# Redesigning a nanobody against a luciferase-like domain

The starting design was a nanobody of 122 residues, modelled against a luciferase-like domain-containing protein from Acidimicrobiales. All structures and effects on binding described here were computed, not measured, and may be mistaken. Residues are numbered sequentially along each chain, not by an antibody scheme.

Target sequence: MVNWLSVEDTTRVTAIVRGAAAAAGRPEPELVARLFVCPSTERDLVLAQAKRLVAAYVNVPVYRAFHEWIGRTEVLGEHWERWDAGDRAGSLEAMPDEVVDDLLVHGSPDECRAHLDRYVAAGITTPVLSIVPLAGVDVDAAVRDLAPTGNR

Starting nanobody: QVQLQESGGGLVQAGGSLRLSCAASGNISIILGMGWYRQAPGKEREFVAGIFSEENKHYADSVKGRFTISRDNAKNTVYLQMNSLKPEDTAVYYCAVLALERPNLFDMKQYWGQGTQVTVSS

Co-folded model of the target and the binder:
Amino acid sequence: MVNWLSVEDTTRVTAIVRGAAAAAGRPEPELVARLFVCPSTERDLVLAQAKRLVAAYVNVPVYRAFHEWIGRTEVLGEHWERWDAGDRAGSLEAMPDEVVDDLLVHGSPDECRAHLDRYVAAGITTPVLSIVPLAGVDVDAAVRDLAPTGNR
Amino acid sequence: QVQLQESGGGLVQAGGSLRLSCAASGNISIILGMGWYRQAPGKEREFVAGIFSEENKHYADSVKGRFTISRDNAKNTVYLQMNSLKPEDTAVYYCAVLALERPNLFDMKQYWGQGTQVTVSS
């Protein structure tokens, strides 16, 4: 299971990693992160399909602990309550759209590039893009549409 | 390999206070966060409080306003100040640490202490 961080999560974690490297007298580290991207403007369909993936992620014990400690207990509280009770359909209904928006890069190609730029600004030095083919997104087209105007 | 040592548990009357501490030692690359969970007999383990940074402290609803988490980064030690204790706070309290084992890859791992008993009598 790969670690799936928002831009805000990434900012906090990179600050800790860089602070530790500086305290040890080591050079600024290369930071490699997998970023999940679904370039589609069909928002309702993307959210409906993505909630299953996000639910699977936030219920892995180590990742659940991370989200509890970083402060998502209020926004994910109802989702986790229903999940723990075995109400899987209800838990997906209780998954907030905003959590999906924070974790999954989606929207038009321009919106996706802007979101990816925020990850780089948060401290990612080597983004590894994973195209998530939700809402009928074609992977080859997505790679082409997300190509930068400059060097990647 | 990380070792967690809890201390500060015990027996206290309702309305009283206890302070738990947990020191992390061993081969730790980077500690992201430290926290406390508890488990009462016959119940599942539940989140109590967690601290990621001084600006990022979070509590279960059942303990908000009564418990305070704090961290001494120089000692890799987390504390839980428990005030206004109630009989329902009776549980084994477990220290937990969230760490990065390979920091440049963001690979998280969670470590647990052996637990310390807190008993609140009426």

The nanobody lay across a largely hydrophobic surface. Its Y37, F47, H58, A96 and L98 gathered around the target's helical W69, while its F52, L98 and M108 met the target's F66. In CDR1, I30 and L32 rested on a second target helix bearing V13, I16, V17 and A20. In CDR3, N104 formed a backbone hydrogen bond with the target's strand residue V32, and F106 lay among the hydrophobic residues nearby. Each round altered the working design, meaning the best one found up to then.

1. The first round changed G to R at position 35 in CDR1 and M to F at position 108 in CDR3. Predicted affinity decreased. Where glycine had only grazed the target's W69, arginine pressed against E68 and W69 and hydrogen-bonded to the E68 backbone. However, the binder's Y37 lost its hydrogen bonds to both residues, and its I30 left the target's A20. F108 met the target's N3 and F66, as methionine had. Arginine may have crowded Y37, though the two changes were not tested separately.

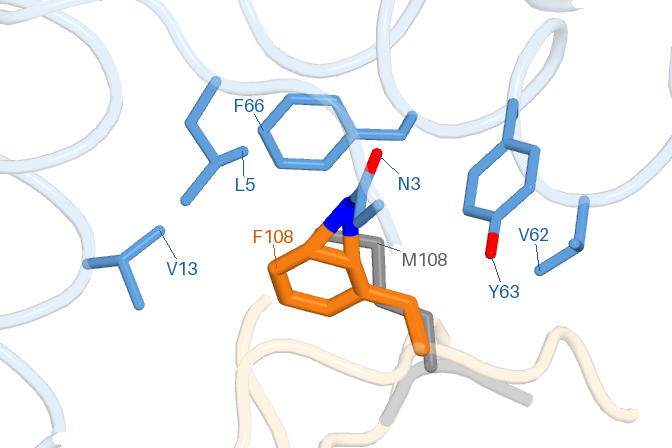
M to F at binder position 108 near target N3, Y63 and F66, with the old side chain gray, the new one orange and target residues blue. Each close-up shows one of several predicted models, with close polar atoms joined by dashes; a bond that most other predictions lack is treated as absent in the text.

2. Changing G to P at position 50 in CDR2 gave a predicted loss. Proline lay more closely against the target's W69, and the binder's L105 gained a backbone hydrogen bond to target N3. Yet the binder's H58 lost contact with W69, Y37 lost its bond to target E68, and I30 again left target A20. The rigid ring probably made its contact at the expense of its neighbors.

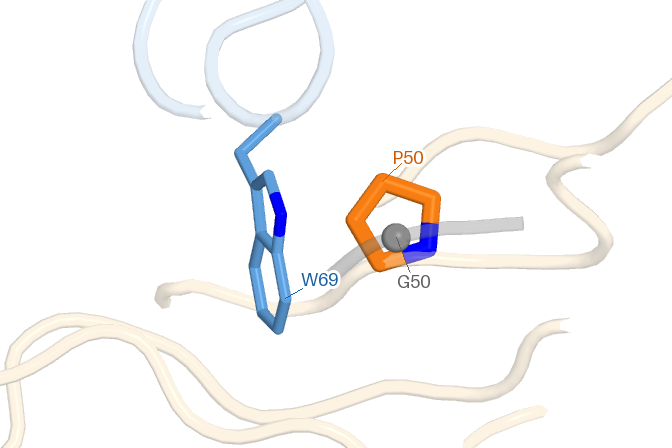
G to P at binder position 50, beside target W69.

3. With G to W at position 33 in CDR1, predicted affinity decreased sharply. The glycine had sat at the edge of the target's W69, and the variant could not be placed reliably on the target. A large indole probably had no room there. A residue that makes little contact does not necessarily mark an empty pocket.

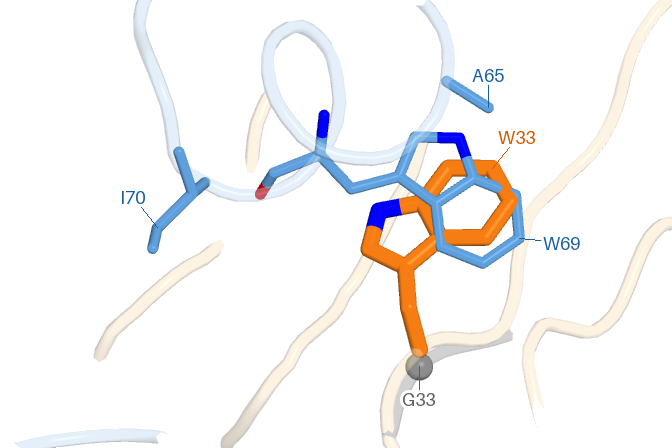
G to W at binder position 33, overlaid on the earlier pose near target A65, W69 and I70.

4. This round combined L to F at position 32 in CDR1 with Q to Y at position 110 in CDR3. The result was a large predicted loss. L32 had rested on the target's V13 and I16, while Q110 had skimmed its P61, V62, A65 and W69. No dependable binding geometry emerged, and this round alone could not show which aromatic ring was responsible.

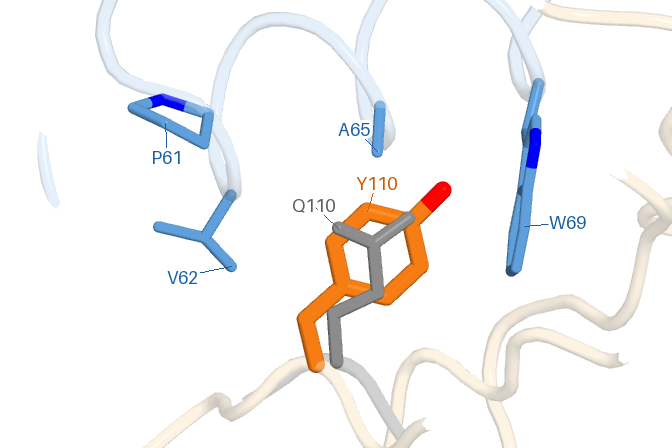
Q to Y at binder position 110, with target P61, V62, A65 and W69.

5. Predicted affinity decreased after a change of L to D at position 100 in CDR3. Leucine had lightly touched the target's V13 and V17, and aspartate kept only a glancing contact with V17. Valines offer a carboxylate nothing to replace the water around it, which may explain why even this marginal position mattered.

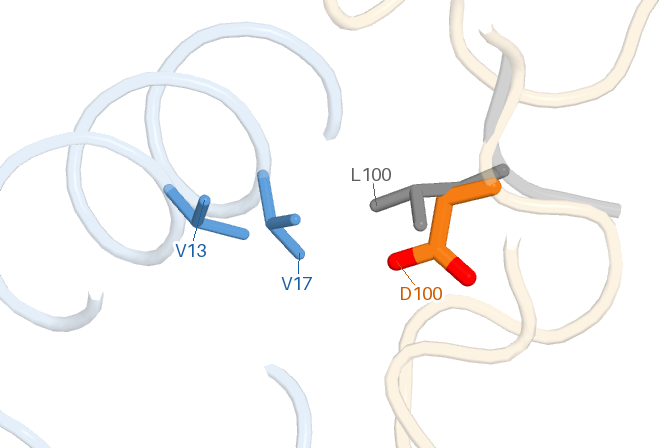
L to D at binder position 100, near target V13 and V17.

6. The change of L to F at position 32, now made alone, produced a large predicted loss. Leucine's fit against the target's V13 and I16 gave way to a complex that could not be modelled with confidence. Both side chains are hydrophobic, so size or shape was the likely difficulty. This change was enough to account for round 4, leaving the effect of tyrosine at binder position 110 unknown.

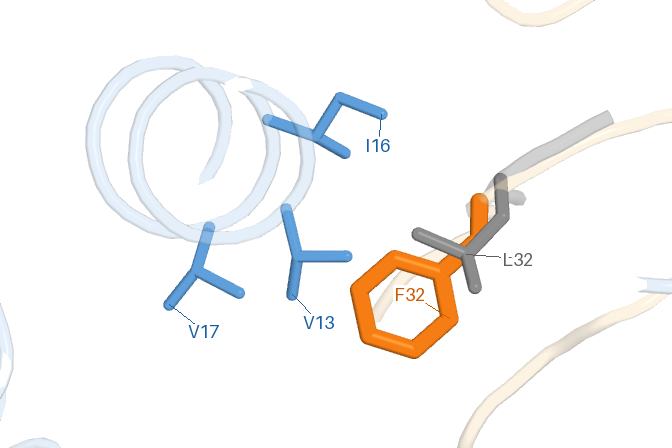
L to F at binder position 32, with target V13, I16 and V17.

7. Three changes came together: G to I at position 50 in CDR2, and A to G at position 96 and L to Y at position 105 in CDR3. Predicted affinity decreased steeply. The binder's G50 and A96 had bordered the target's W69, and L105 had leaned on its V32. The variant had no reliable placement, so added bulk at 50, a missing methyl group at 96 and a larger ring at 105 all remained possible causes.

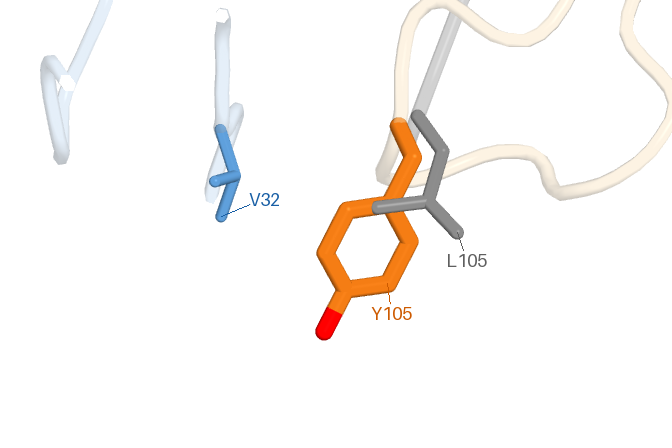
L to Y at binder position 105, beside target V32.

8. In CDR2, the round changed F to I at position 52, N to D at position 56 and H to N at position 58. Predicted affinity increased. Phenylalanine had contacted the target's F66, whereas isoleucine settled against W69 and I70. D56 gave up asparagine's contacts with target I70 and formed a salt bridge with target R12. N58 hydrogen-bonded to the target's W69 backbone, where histidine had bonded to those of I70 and G71, and it still touched G71. The new charge pair was a plausible contributor, but the credit belonged to the set. All three changes entered the working design.

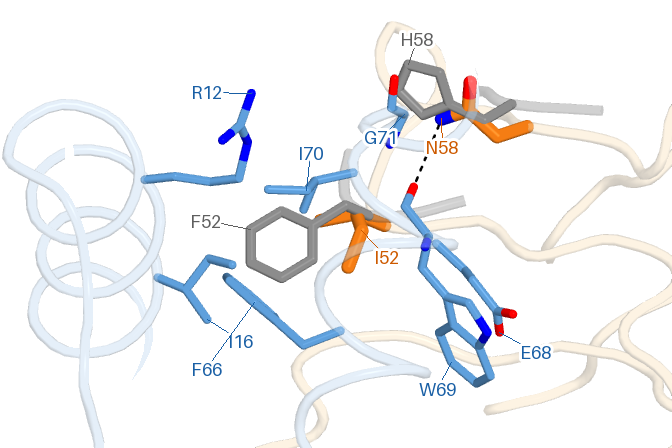
H to N at binder position 58 and F to I at position 52, among target R12, F66, W69, I70 and G71.

9. A large predicted loss followed G to K at position 33 in CDR1, G to R at position 50 in CDR2 and N to D at position 104 in CDR3. Both glycines had flanked the target's W69, and N104 had paired with the backbone of its V32. The new contacts could not be established. Long, charged side chains may have crowded W69, consistent with the earlier results at 33 and 50, but an effect of the aspartate could not be excluded.

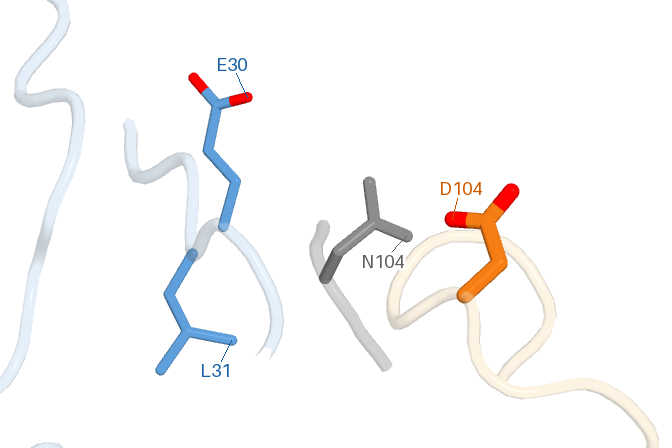
N to D at binder position 104, overlaid on the earlier pose near target E30 and L31.

10. Changing N to S at position 58 in CDR2 and F to L at position 106 in CDR3 brought a predicted gain. The small serine lay against the target's W69 and extended its backbone hydrogen bonding to E68 and G71 as well as W69. The binder's D56 also nestled against target R12. Leucine, by contrast, only brushed the patch around target V13, L31, V32, A33 and I124 that phenylalanine had covered. Serine's bonds offered the readier explanation, although neither change was isolated. Both were carried forward.

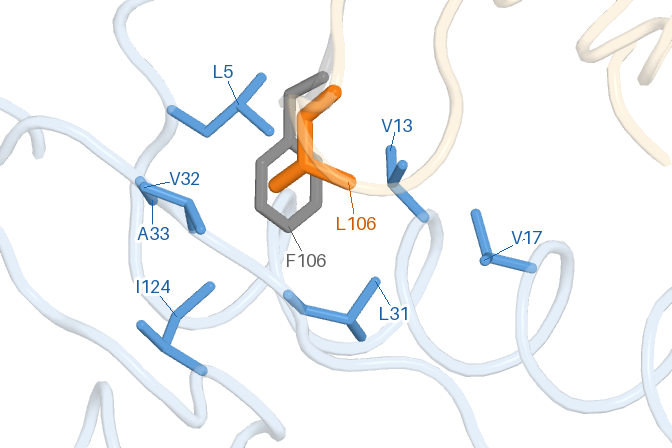
F to L at binder position 106, with target V13, L31, V32, A33 and I124.

11. When P was changed to T at position 103 in CDR3, predicted affinity decreased. Proline had by then only grazed the target's V17 and L31, and threonine made no lasting contact. Along the loop, L106 gained contact with target A33, but N104 lost its backbone bond to target V32 and L105 slipped off that residue. The binder's R102 also approached the like-charged target R26. Proline's restricted backbone had probably held the loop in position.

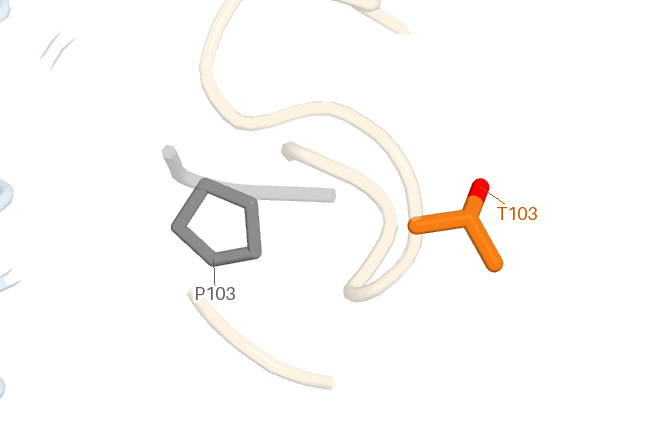
P to T at binder position 103, with the old binder overlaid on the new pose and no target residue near enough to draw.

12. A single change, L to I at position 98 in CDR3, increased predicted affinity. Isoleucine retained leucine's contacts with the target's A65, F66 and W69 and also reached V62. Since the two residues are isomers, the benefit probably came from a branching pattern that better matched the helix surface. The working design kept I98.

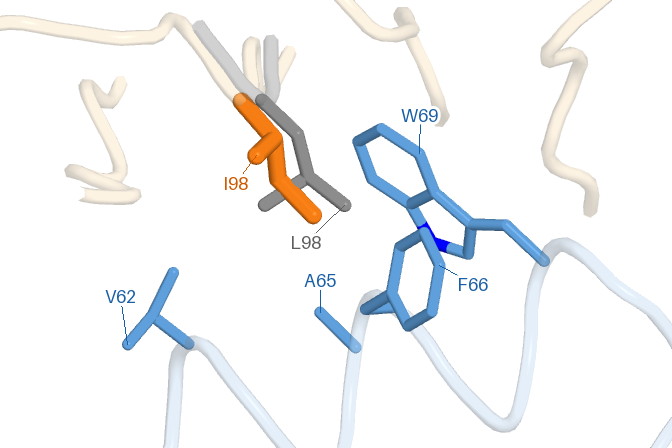
L to I at binder position 98, against target V62, A65, F66 and W69.

13. The next round paired G to W at position 35 in CDR1 with N to K at position 104 in CDR3. The predicted loss was large. G35 had adjoined the target's W69 and N104 had bonded to its V32 backbone, but the variant found no convincing fit. Crowding at 35 would agree with round 1, and disruption of the loop at 104 would agree with round 9. Neither position was ever changed alone.

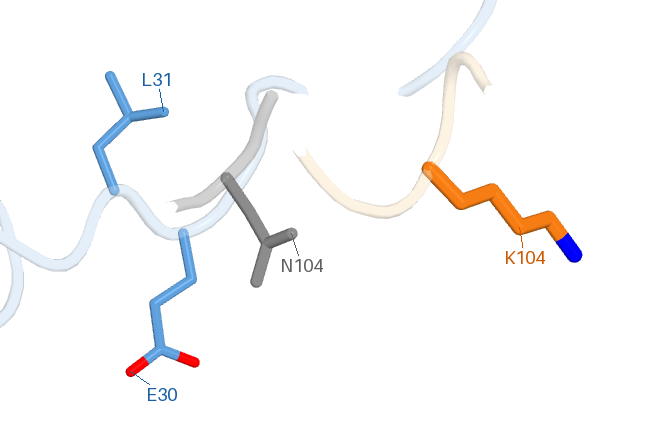
N to K at binder position 104, overlaid on the earlier pose beside target E30 and L31.

14. Replacing the glutamine in CDR3, Q to L at position 110, gave a predicted gain. Glutamine had by then rested on the target's V62, while leucine covered P61, V62 and A65, a nonpolar patch likely better served by a hydrocarbon than an amide. In the binder's framework, F47 gained contact with target T73 and K64 formed a salt bridge with target E74, although D61 also came near that negative charge. L110 joined the working design.

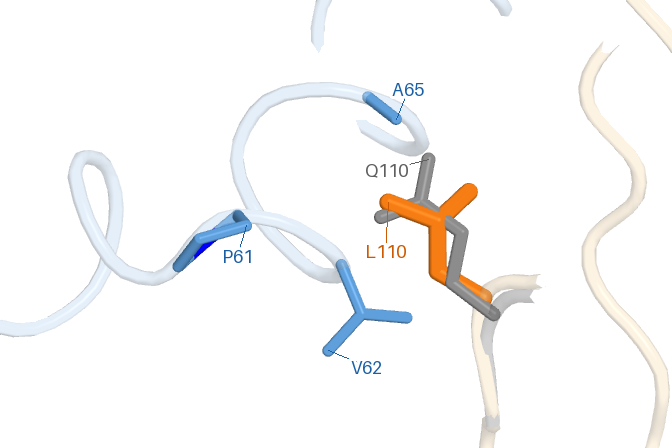
Q to L at binder position 110, with target P61, V62 and A65.

15. This round changed I to Y at position 31 and M to D at position 34 in CDR1, and I to V at position 51 in CDR2. Predicted affinity was essentially unchanged. Before and after, position 31 only skimmed the target's I16, and positions 34 and 51 its W69. The binder's D56 lost its salt bridge with target R12, while its I52, S53 and M108 gained contacts with target I70, I16 and L5, respectively, and its D61 moved away from target E74. These shifts may have offset one another. The working design stayed as it was.

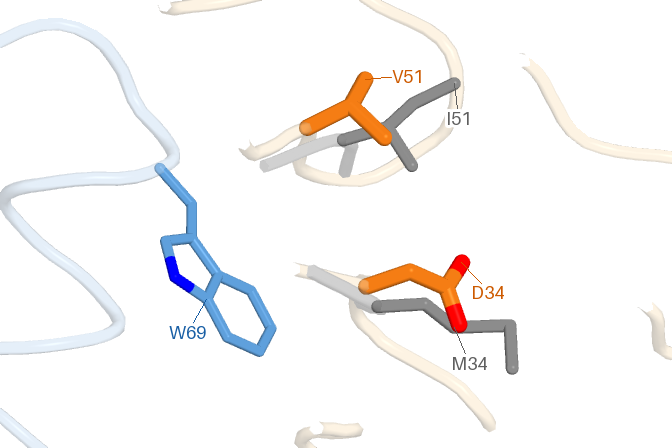
M to D at binder position 34 and I to V at position 51, near target W69.

The best design overall was the one from round 14. It differed from the start by I52, D56, S58, I98, L106 and L110, and had a confidently modelled interface and much higher predicted affinity.

Final nanobody: QVQLQESGGGLVQAGGSLRLSCAASGNISIILGMGWYRQAPGKEREFVAGIISEEDKSYADSVKGRFTISRDNAKNTVYLQMNSLKPEDTAVYYCAVIALERPNLLDMKLYWGQGTQVTVSS

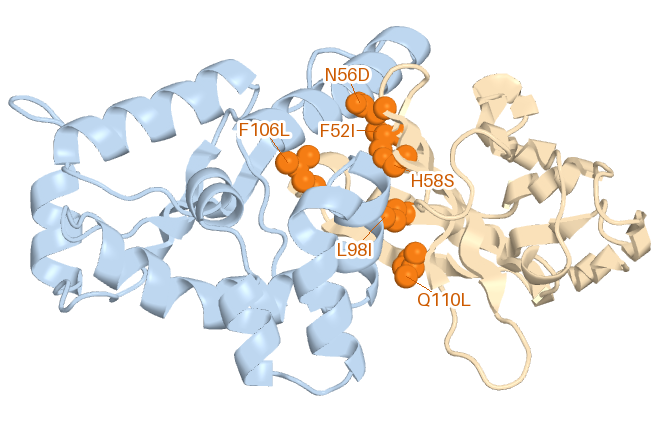
The whole final complex, with the target pale blue, the binder pale orange and side chains that differ from the start as orange spheres.

For this target, the predictions favor a close fit around W69 and F66, supplied by the binder's Y37, F47, I52, A96, I98 and M108, with Y37 also hydrogen-bonding to target E68 and W69. Aliphatic side chains suit the neighboring surfaces: isoleucine at 98 and leucine at 110 for the patch around target V62 and A65, and I30, L32 and L100 along the helix bearing target V13 and V17. Proline at 103 appears to keep N104 and L105 against target V32. At the margins, the favored combinations included a small polar residue at 58 for the target backbone around W69 and an aspartate at 56 opposite target R12, although that salt bridge was lost in one variant with no net predicted cost.

The predictions argue against phenylalanine at binder position 32, tryptophan at 33, proline at 50, aspartate at 100 and threonine at 103. On the less direct evidence of combined changes, they also discourage enlarging the glycines at 33, 35 and 50 more generally, or placing a charge at 104.